# Refining a minibinder against a bacterial phosphatase domain

The target is a bacterial phosphotyrosine protein phosphatase I domain-containing protein, and the binder is a 68-residue minibinder.

Target sequence: MKKILFVCSQNRLRSPTAEQVVASRPDLEVDSAGTNNEAENPLTSELVRWADVIVVMEKIHRRKVQQRFRSSLNGKRLNCLDIPDDYAFMVLALITPRHARLDRHLPIS

Starting design: SLKEILLPFFKEQFRRIKSENDGEEELKILAMGVFLWVMGQISPVASPEEEQQALEAYLEALQEVMNE

Folding the sequences together gives this model.
């Protein structure tokens, strides 16, 4: 069973739809972790060593993992999705205004 | 609709990933990562219908790019 670790700023994928996609690959053991101190599942050296493949979402996540976990990586493949920074904000902006009319749903607005 | 917004985004990312990687398995794993990233962005506010549209966009884009 191949062990895949997805790394973002926050760690929990609580969507039933995301769980459905992960469950469609029973040959994979999938976990996620966050690089922020307040993440629900903070990235640890144990998680880094556990993973066969590590996928970071954005370039900032790659930098943080390489800086903090260099020895634990031990030559493991660190894949970066390289999602463009402007696209990340654009996706959130397109969804958030249709559902949330209050500033509380937008970080720093 | 959300599907109309996300479909071109997923296609763009999956084509880039396919061009940067060799093998259908790597495309599928990294494509799953892009989908999970999107769901992380929208799940606090998305309706069940919007989550389904995101799933449909993901599956349609992946199938199309895999068949190129």
């Amino acid at each position: 069973m191949k062990k895949i670790l997805f790394v973002c700023s926050q760690n929990r994928l609580r969507s039933p739809t995301a769980e459905q996609v992960v469950a469609s690959r029973p040959d994979l053991e999938v976990d996620s972790a966050g690089t922020n101190n307040e993440a629900e599942n903070p990235l640890t050296s144990e998680l880094v060593r556990w993973a066969d493949v590590i996928v970071v979402m954005e370039k900032i996540h790659r930098r943080k993992v390489q800086q903090r976990f260099r020895s634990s990586l031990n030559g493991k493949r660190l894949n970066c999705l390289d999602i463009p920074d402007d696209y990340a904000f654009m996706v959130l902006a397109l969804i958030t205004p249709r559902h949330a009319r209050l500033d509380r749903h937008l970080p720093i607005s | 609709s959300l599907k109309e917004i996300l479909l071109p985004f997923f296609k763009e990312q999956f084509r880039r990933i396919k061009s940067e990687n060799d093998g259908e398995e790597e495309l599928k794993i990294l494509a799953m990562g892009v989908f999970l990233w999107v769901m992380g962005q929208i799940s606090p506010v998305a309706s069940p219908e919007e989550e389904q549209q995101a799933l449909e966009a993901y599956l349609e884009a992946l199938q199309e790019v895999m068949n190129e």

The starting design has three helices. Helix 1 lies against the target's Ile83, Tyr87, Leu94 and Ile95. Helix 2 covers a largely hydrophobic surface that includes the target's Ile4, Phe6, Val21 and Met57, while helix 3 reaches the target's Ser15, Thr17 and His99.

All structures and binding effects here are model predictions, and experiments might show something different. Each design is built from and compared with the baseline, the best design up to that point.

## 1. Ile42Leu and Ser47Thr

The binder's Ile42, in helix 2, rests against the target's Ile95, while its loop residue Ser47 has no lasting contact. Together, the substitutions are predicted to leave binding about the same, and neither is kept. Leu42 still meets the target's Ile95, and Thr47 only grazes the target's His99. These conservative exchanges seem to offer the target much the same surface.

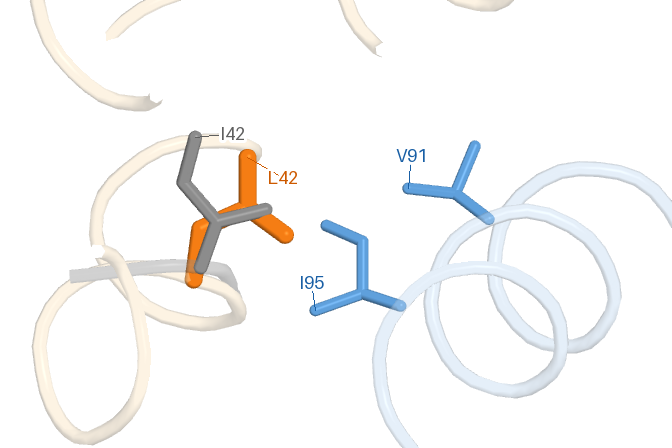
Ile42Leu near the target's Val91 and Ile95, with the old side chain in gray, the new one in orange and target residues in blue. Dashes in these pictures mark polar contacts in a single prediction; only those that persist from model to model count as bonds in the text.

## 2. Leu36Met

Leu36, in the binder's helix 2, sits among the target's Phe6, Leu13, Ala18 and Val22. Methionine here makes no appreciable difference to predicted binding, so the baseline stands. Met36 holds on to the target's Phe6 and Leu13 but loses Ala18 and Val22. A flexible hydrophobic chain is apparently an adequate substitute for branched leucine.

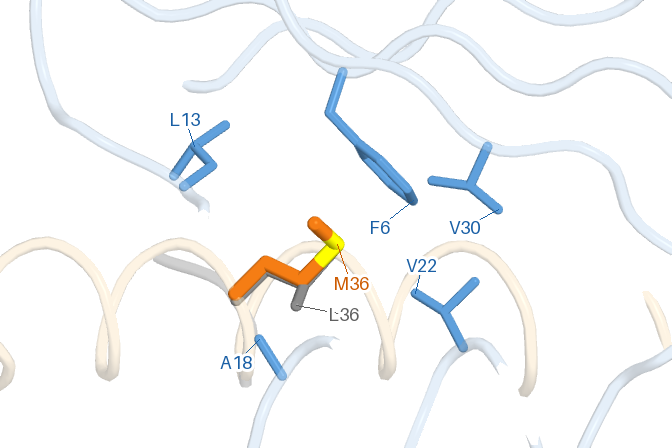
Leu36Met among the target's Phe6, Leu13, Ala18, Val22 and Val30.

## 3. Met39Gly

Further along helix 2, the binder's Met39 touches the target's Ala18. Removing its side chain leaves the predicted stability of the complex essentially unchanged, and methionine stays. Gly39 makes no consistent contact, and the binder's Glu51 loses its hydrogen bonds to the target's Ser15 and Thr17. These interactions seem to contribute little in the starting design.

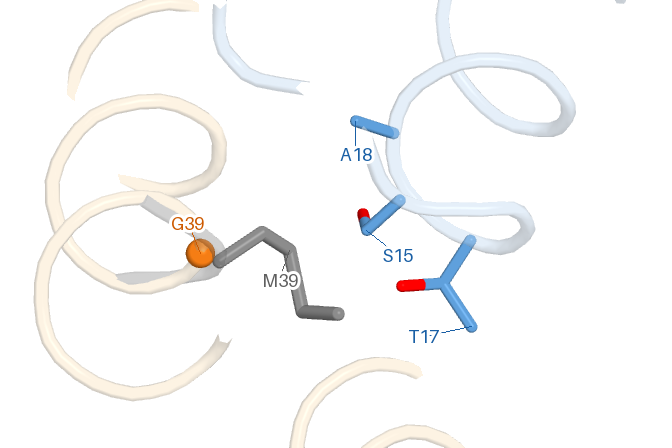
Met39Gly beside the target's Ser15, Thr17 and Ala18.

## 4. Glu51Lys and Leu55Lys

In the binder's helix 3, Glu51 hydrogen-bonds to the target's Ser15 and Thr17, and Leu55 leans on that same threonine. Predicted binding holds level with the two lysines, which are not adopted. Lys51 merely brushes the target's Thr17, but Lys55 lies along Thr17 and Val21 and hydrogen-bonds to the target's Gln20. Lysine combines a hydrocarbon stem with a polar tip, so gains at one position may offset losses at the other.

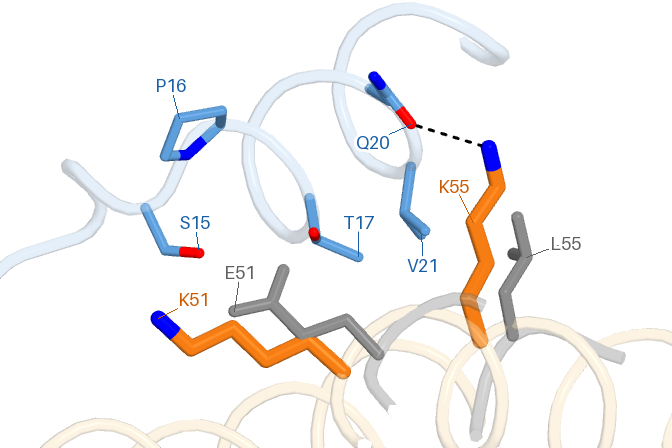
Glu51Lys and Leu55Lys with the target's Ser15, Pro16, Thr17, Gln20 and Val21.

## 5. Ile5Pro and Phe35Met

The binder's Ile5, in helix 1, contacts the target's Leu94, and its Phe35, in helix 2, covers the target's Thr17 and Val21. The pair is predicted to strengthen binding, and this design becomes the baseline.

Pro5 retains the target's Leu94, while Met35 keeps only Val21. The binder's Leu2 moves from the target's Ile95 to Leu94, where the binder's Leu6 joins it, and the binder's Phe9 gains the target's Met90. Proline constrains the backbone and may reseat the start of helix 1, or supple methionine may fit better than a rigid ring. Their contributions cannot be separated.

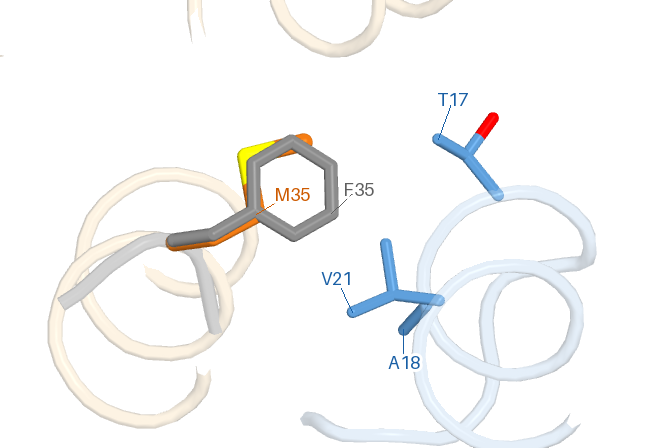
Phe35Met next to the target's Thr17, Ala18 and Val21.

## 6. Leu2Asp and Phe9Met

In helix 1, the binder's Leu2 touches the target's Leu94, and its Phe9 nestles among the target's Ile83, Tyr87, Met90 and Val91. This design is predicted to bind about as well as the baseline and is set aside. Asp2 loses touch with the target, and Met9 retains only the target's Tyr87. The binder's Leu6 picks up the target's Val91 and Ile95, which may compensate for the lost hydrophobic packing.

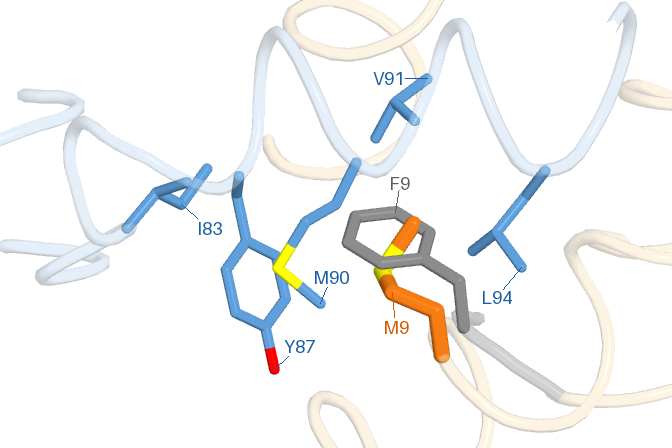
Phe9Met with the target's Ile83, Tyr87, Met90, Val91 and Leu94.

## 7. Pro48Glu

Pro48, at the start of the binder's helix 3, has no persistent contact with the target. The substitution is predicted to be neutral for binding, so proline remains. Glu48 also stays clear of the target, which probably explains the tolerance. A salt bridge appears between the binder's Glu50 and the target's Arg98, without evident benefit.

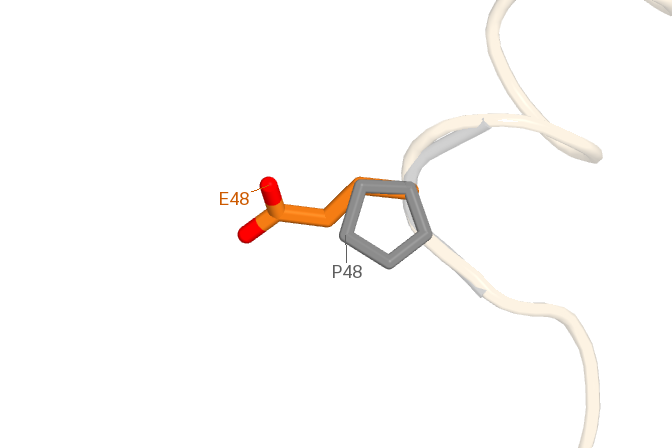
Pro48Glu, with no target residue close enough to be drawn.

## 8. Gly40Leu

The binder's Gly40, in helix 2, makes only glancing contact with the target's Arg12. Leucine is predicted to stabilize the complex, and it joins Pro5 and Met35 in the new baseline.

Leu40 reaches the target's Cys8 and Leu13, and the neighboring binder residue Met39 now meets Leu13 too. The likely explanation is that leucine fills space that glycine leaves empty, burying hydrophobic surface. Leucine also favors a helical backbone more than glycine does. The salt bridge from the binder's Glu50 to the target's Arg98 forms here as well.

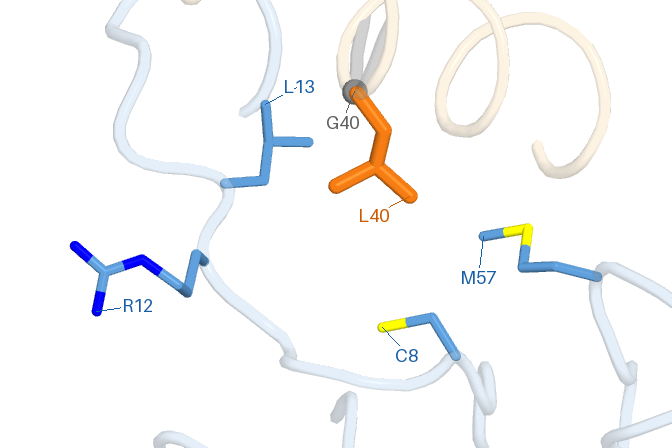
Gly40Leu beside the target's Cys8, Arg12, Leu13 and Met57.

## 9. Glu26Leu

Early in helix 2, the binder's Glu26 forms a salt bridge with the target's Arg77 in the starting design, but only skims the target's Asn79 in the baseline. Leucine is predicted to weaken binding greatly and is discarded. The binder adopts a different pose, with Leu26 loosely touching the target's Val21, Arg25 and Leu28. An added hydrophobic group may favor another placement, though the glutamate's sparse contacts do not explain so large an effect.

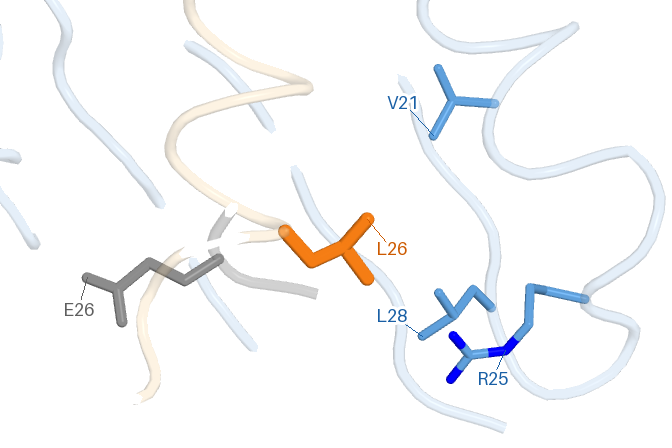
Glu26Leu with the target's Val21, Arg25 and Leu28, the old binder laid onto the new pose.

## 10. Arg16Ala

From helix 1, the binder's Arg16 hydrogen-bonds to the backbone of the target's Leu81 and Asp82 and lies against Asp82. With alanine in its place, binding is predicted to weaken, so arginine is retained. Ala16 no longer engages the target. Arginine's long chain carries hydrogen-bond donors to this target loop, and a methyl group presumably cannot replace that tether.

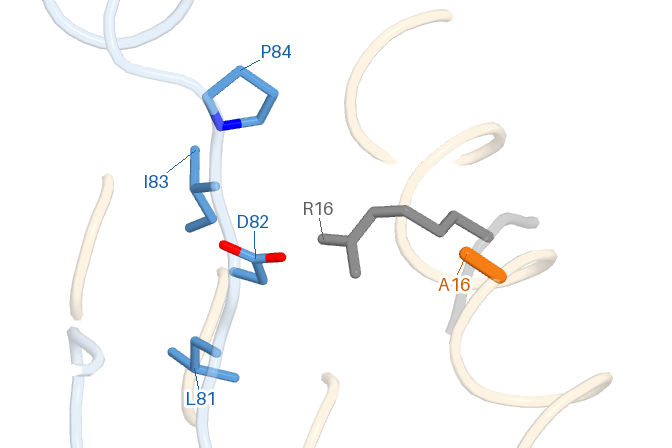
Arg16Ala opposite the target's Leu81, Asp82, Ile83 and Pro84.

## 11. Glu51Tyr

In the current baseline, the binder's Glu51 hydrogen-bonds to the target's Ser15 and Thr17 and also rests on Thr17. Tyrosine is predicted to destabilize the complex and is not carried forward.

Tyr51 still touches the target's Thr17 but lacks the hydrogen bonds. The binder's Leu55 loses that threonine, and its Glu50 loses the salt bridge to the target's Arg98. Designs 3 and 4 give up the same hydrogen bonds without penalty on an earlier baseline, so the bulky ring may be disturbing how helix 3 sits.

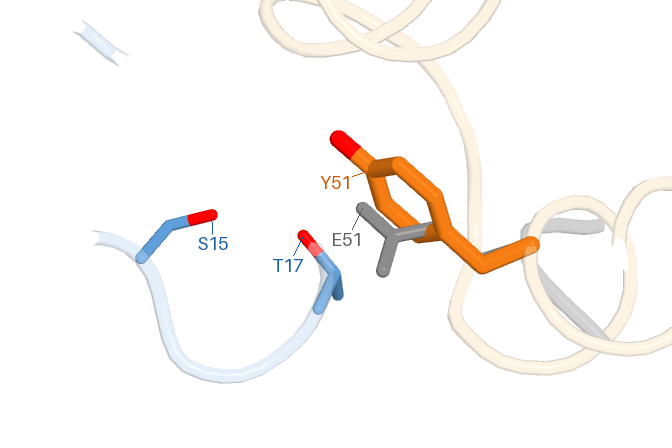
Glu51Tyr near the target's Ser15 and Thr17.

## 12. Pro5Ile and Asp22Pro

The binder's Pro5 touches the target's Leu94, while its Asp22, in the loop before helix 2, makes no regular contact. A large loss of stability is predicted for the complex, and the baseline is unchanged.

The restored Ile5 still meets the target's Leu94, and Pro22 stays off the interface. However, the binder's Leu2 and Leu6 leave Leu94, and its Phe9 leaves the target's Met90, undoing contacts gained in design 5. This hints that Pro5 helps position helix 1, but proline at 22 could also strain the loop and account for the loss.

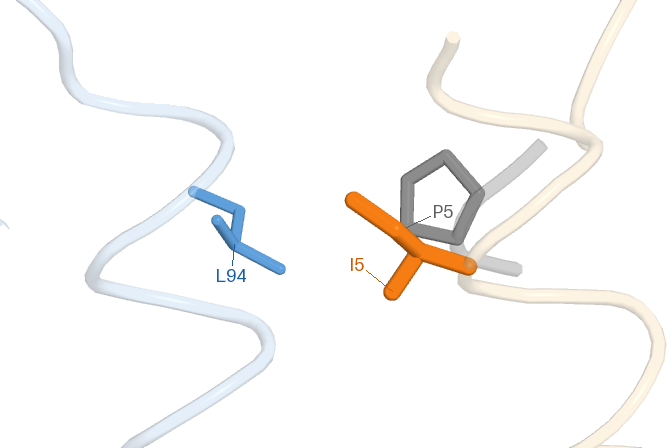
Pro5Ile against the target's Leu94.

## 13. Trp37Ile

Trp37, in the binder's helix 2, is surrounded by the target's Met57, Leu81, Ile83, Ala88 and Val91. The substitution is predicted to weaken binding sharply, so tryptophan stays. The binder settles into another pose, placing Ile37 against the target's Leu13, Thr17, Ala18 and Val21. The broad indole ring probably anchors the baseline pose, and isoleucine, although hydrophobic, seems too small to fill its pocket.

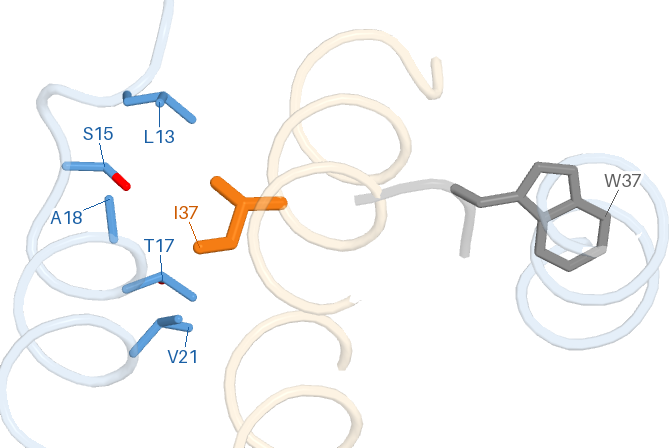
Trp37Ile with the target's Leu13, Ser15, Thr17, Ala18 and Val21, the old binder laid onto the new pose.

## 14. Ile29Ala and Ala46Lys

The binder's Ile29, in helix 2, sits on the target's Ile4, and its loop residue Ala46 lightly touches the target's Arg98. These substitutions are predicted to destabilize the complex severely, and both are dropped.

Ala29 contacts the target's Ile4 and Val53, while Lys46 lies against the target's Ile95 and hydrogen-bonds to the backbone of Leu94. Yet the binder's Glu25 and Glu50 lose their salt bridges to the target's Arg25 and Arg98, respectively, and the binder's Lys28 approaches the like-charged Arg25. Reduced hydrophobic bulk and poorer charge pairing could each contribute, so neither substitution can be singled out.

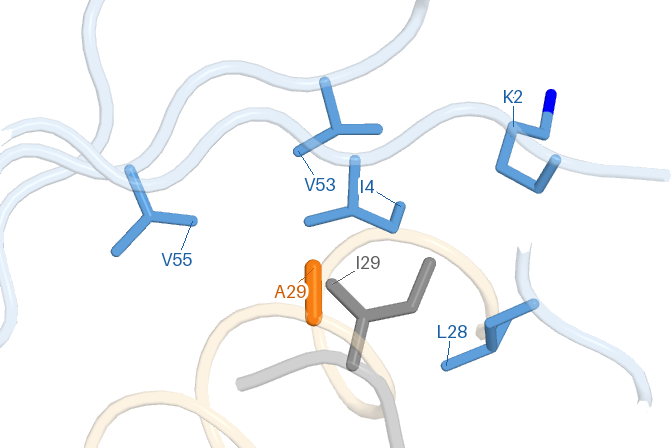
Ile29Ala among the target's Lys2, Ile4, Leu28, Val53 and Val55.

## 15. Arg16Tyr

This design exchanges the binder's Arg16, with its hydrogen bonds to the backbone of the target's Leu81 and Asp82, for an aromatic residue. Weaker binding is predicted, and the baseline keeps arginine. Like alanine, tyrosine fails to hold any contact with the target. Size alone therefore seems insufficient, and the loop probably favors arginine's flexible reach and charged, hydrogen-bonding tip.

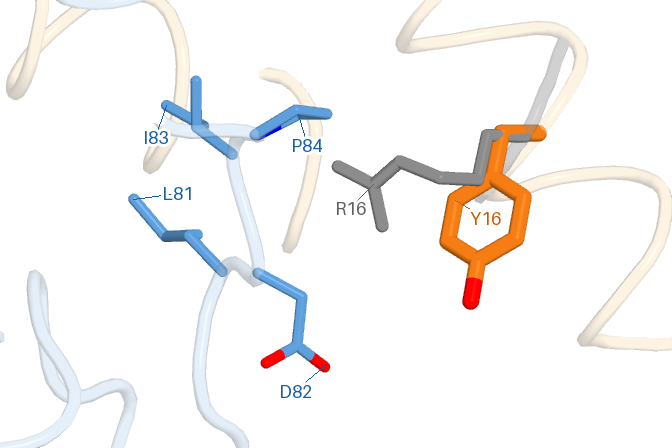
Arg16Tyr facing the target's Leu81, Asp82, Ile83 and Pro84.

## 16. Pro5Glu and Met35Phe

The binder's Pro5 and Met35 contact the target's Leu94 and Val21, respectively. Replacing both is predicted to destabilize the complex, so they are retained. Glu5 and Phe35 keep the same partners, but the binder's Met39 loses the target's Thr17 and its Val45 loses the target's Ile95. The result supports the pairing from design 5 without showing which member matters more.

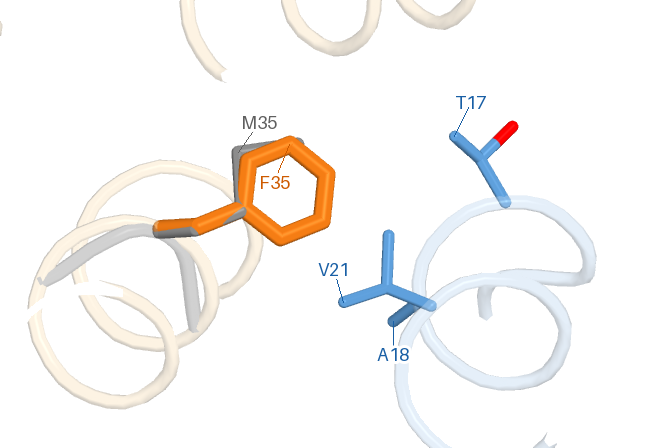
Met35Phe beside the target's Thr17, Ala18 and Val21.

## 17. Leu2Phe

Near the binder's N-terminus, Leu2 lies against the target's Leu94. Phenylalanine brings no real change in predicted binding and is not adopted. Phe2 meets the same leucine and gains no other partner. Together with the aspartate in design 6, this suggests a permissive position.

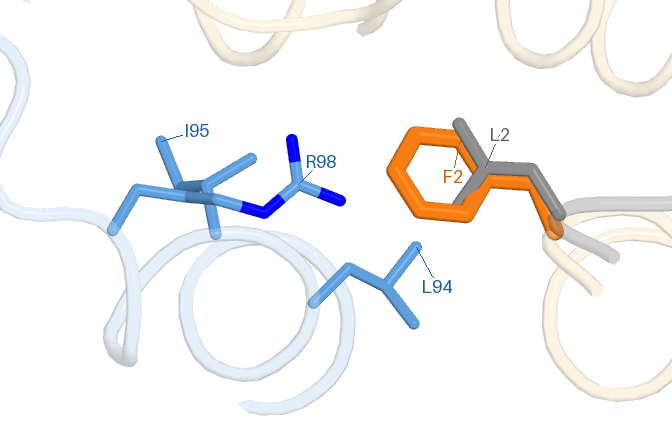
Leu2Phe near the target's Leu94, Ile95 and Arg98.

## What this target wants from a binder

The best design overall is design 8, carrying Ile5Pro, Phe35Met and Gly40Leu. It has a confidently modelled interface and is predicted to bind much more strongly than the starting design.

Final design: SLKEPLLPFFKEQFRRIKSENDGEEELKILAMGVMLWVMLQISPVASPEEEQQALEAYLEALQEVMNE

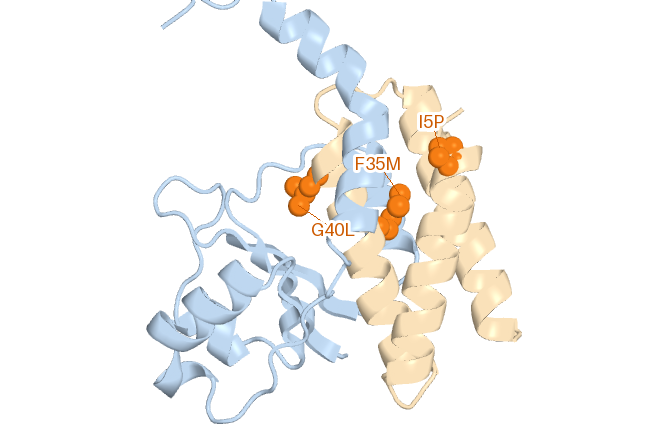
The final complex, with the target in pale blue, the binder in pale orange and the side chains that differ from the start as orange spheres.

The predictions favor a hydrophobic face on the binder's helix 2, with a large aromatic residue, tryptophan, at position 37 in the pocket around the target's Met57 and Ile83. They favor leucine over glycine at binder position 40, against the target's Cys8 and Leu13, and accept leucine or methionine at 36. The binder's Pro5 and Met35 are favored as a pair, facing the target's Leu94 and Val21.

Around this core, the predictions favor arginine at binder position 16 to hydrogen-bond with the backbone of the target's Leu81 and Asp82. Glutamate is preferred to leucine at binder position 26 and to tyrosine at 51. Binder positions 2 and 48 appear tolerant.

The predictions argue against shrinking the binder's Trp37 or replacing its Arg16 with a residue that cannot engage the target loop. They also disfavor combining Ile29Ala with Ala46Lys, or Pro5Ile with Asp22Pro, although the share of each substitution remains unresolved.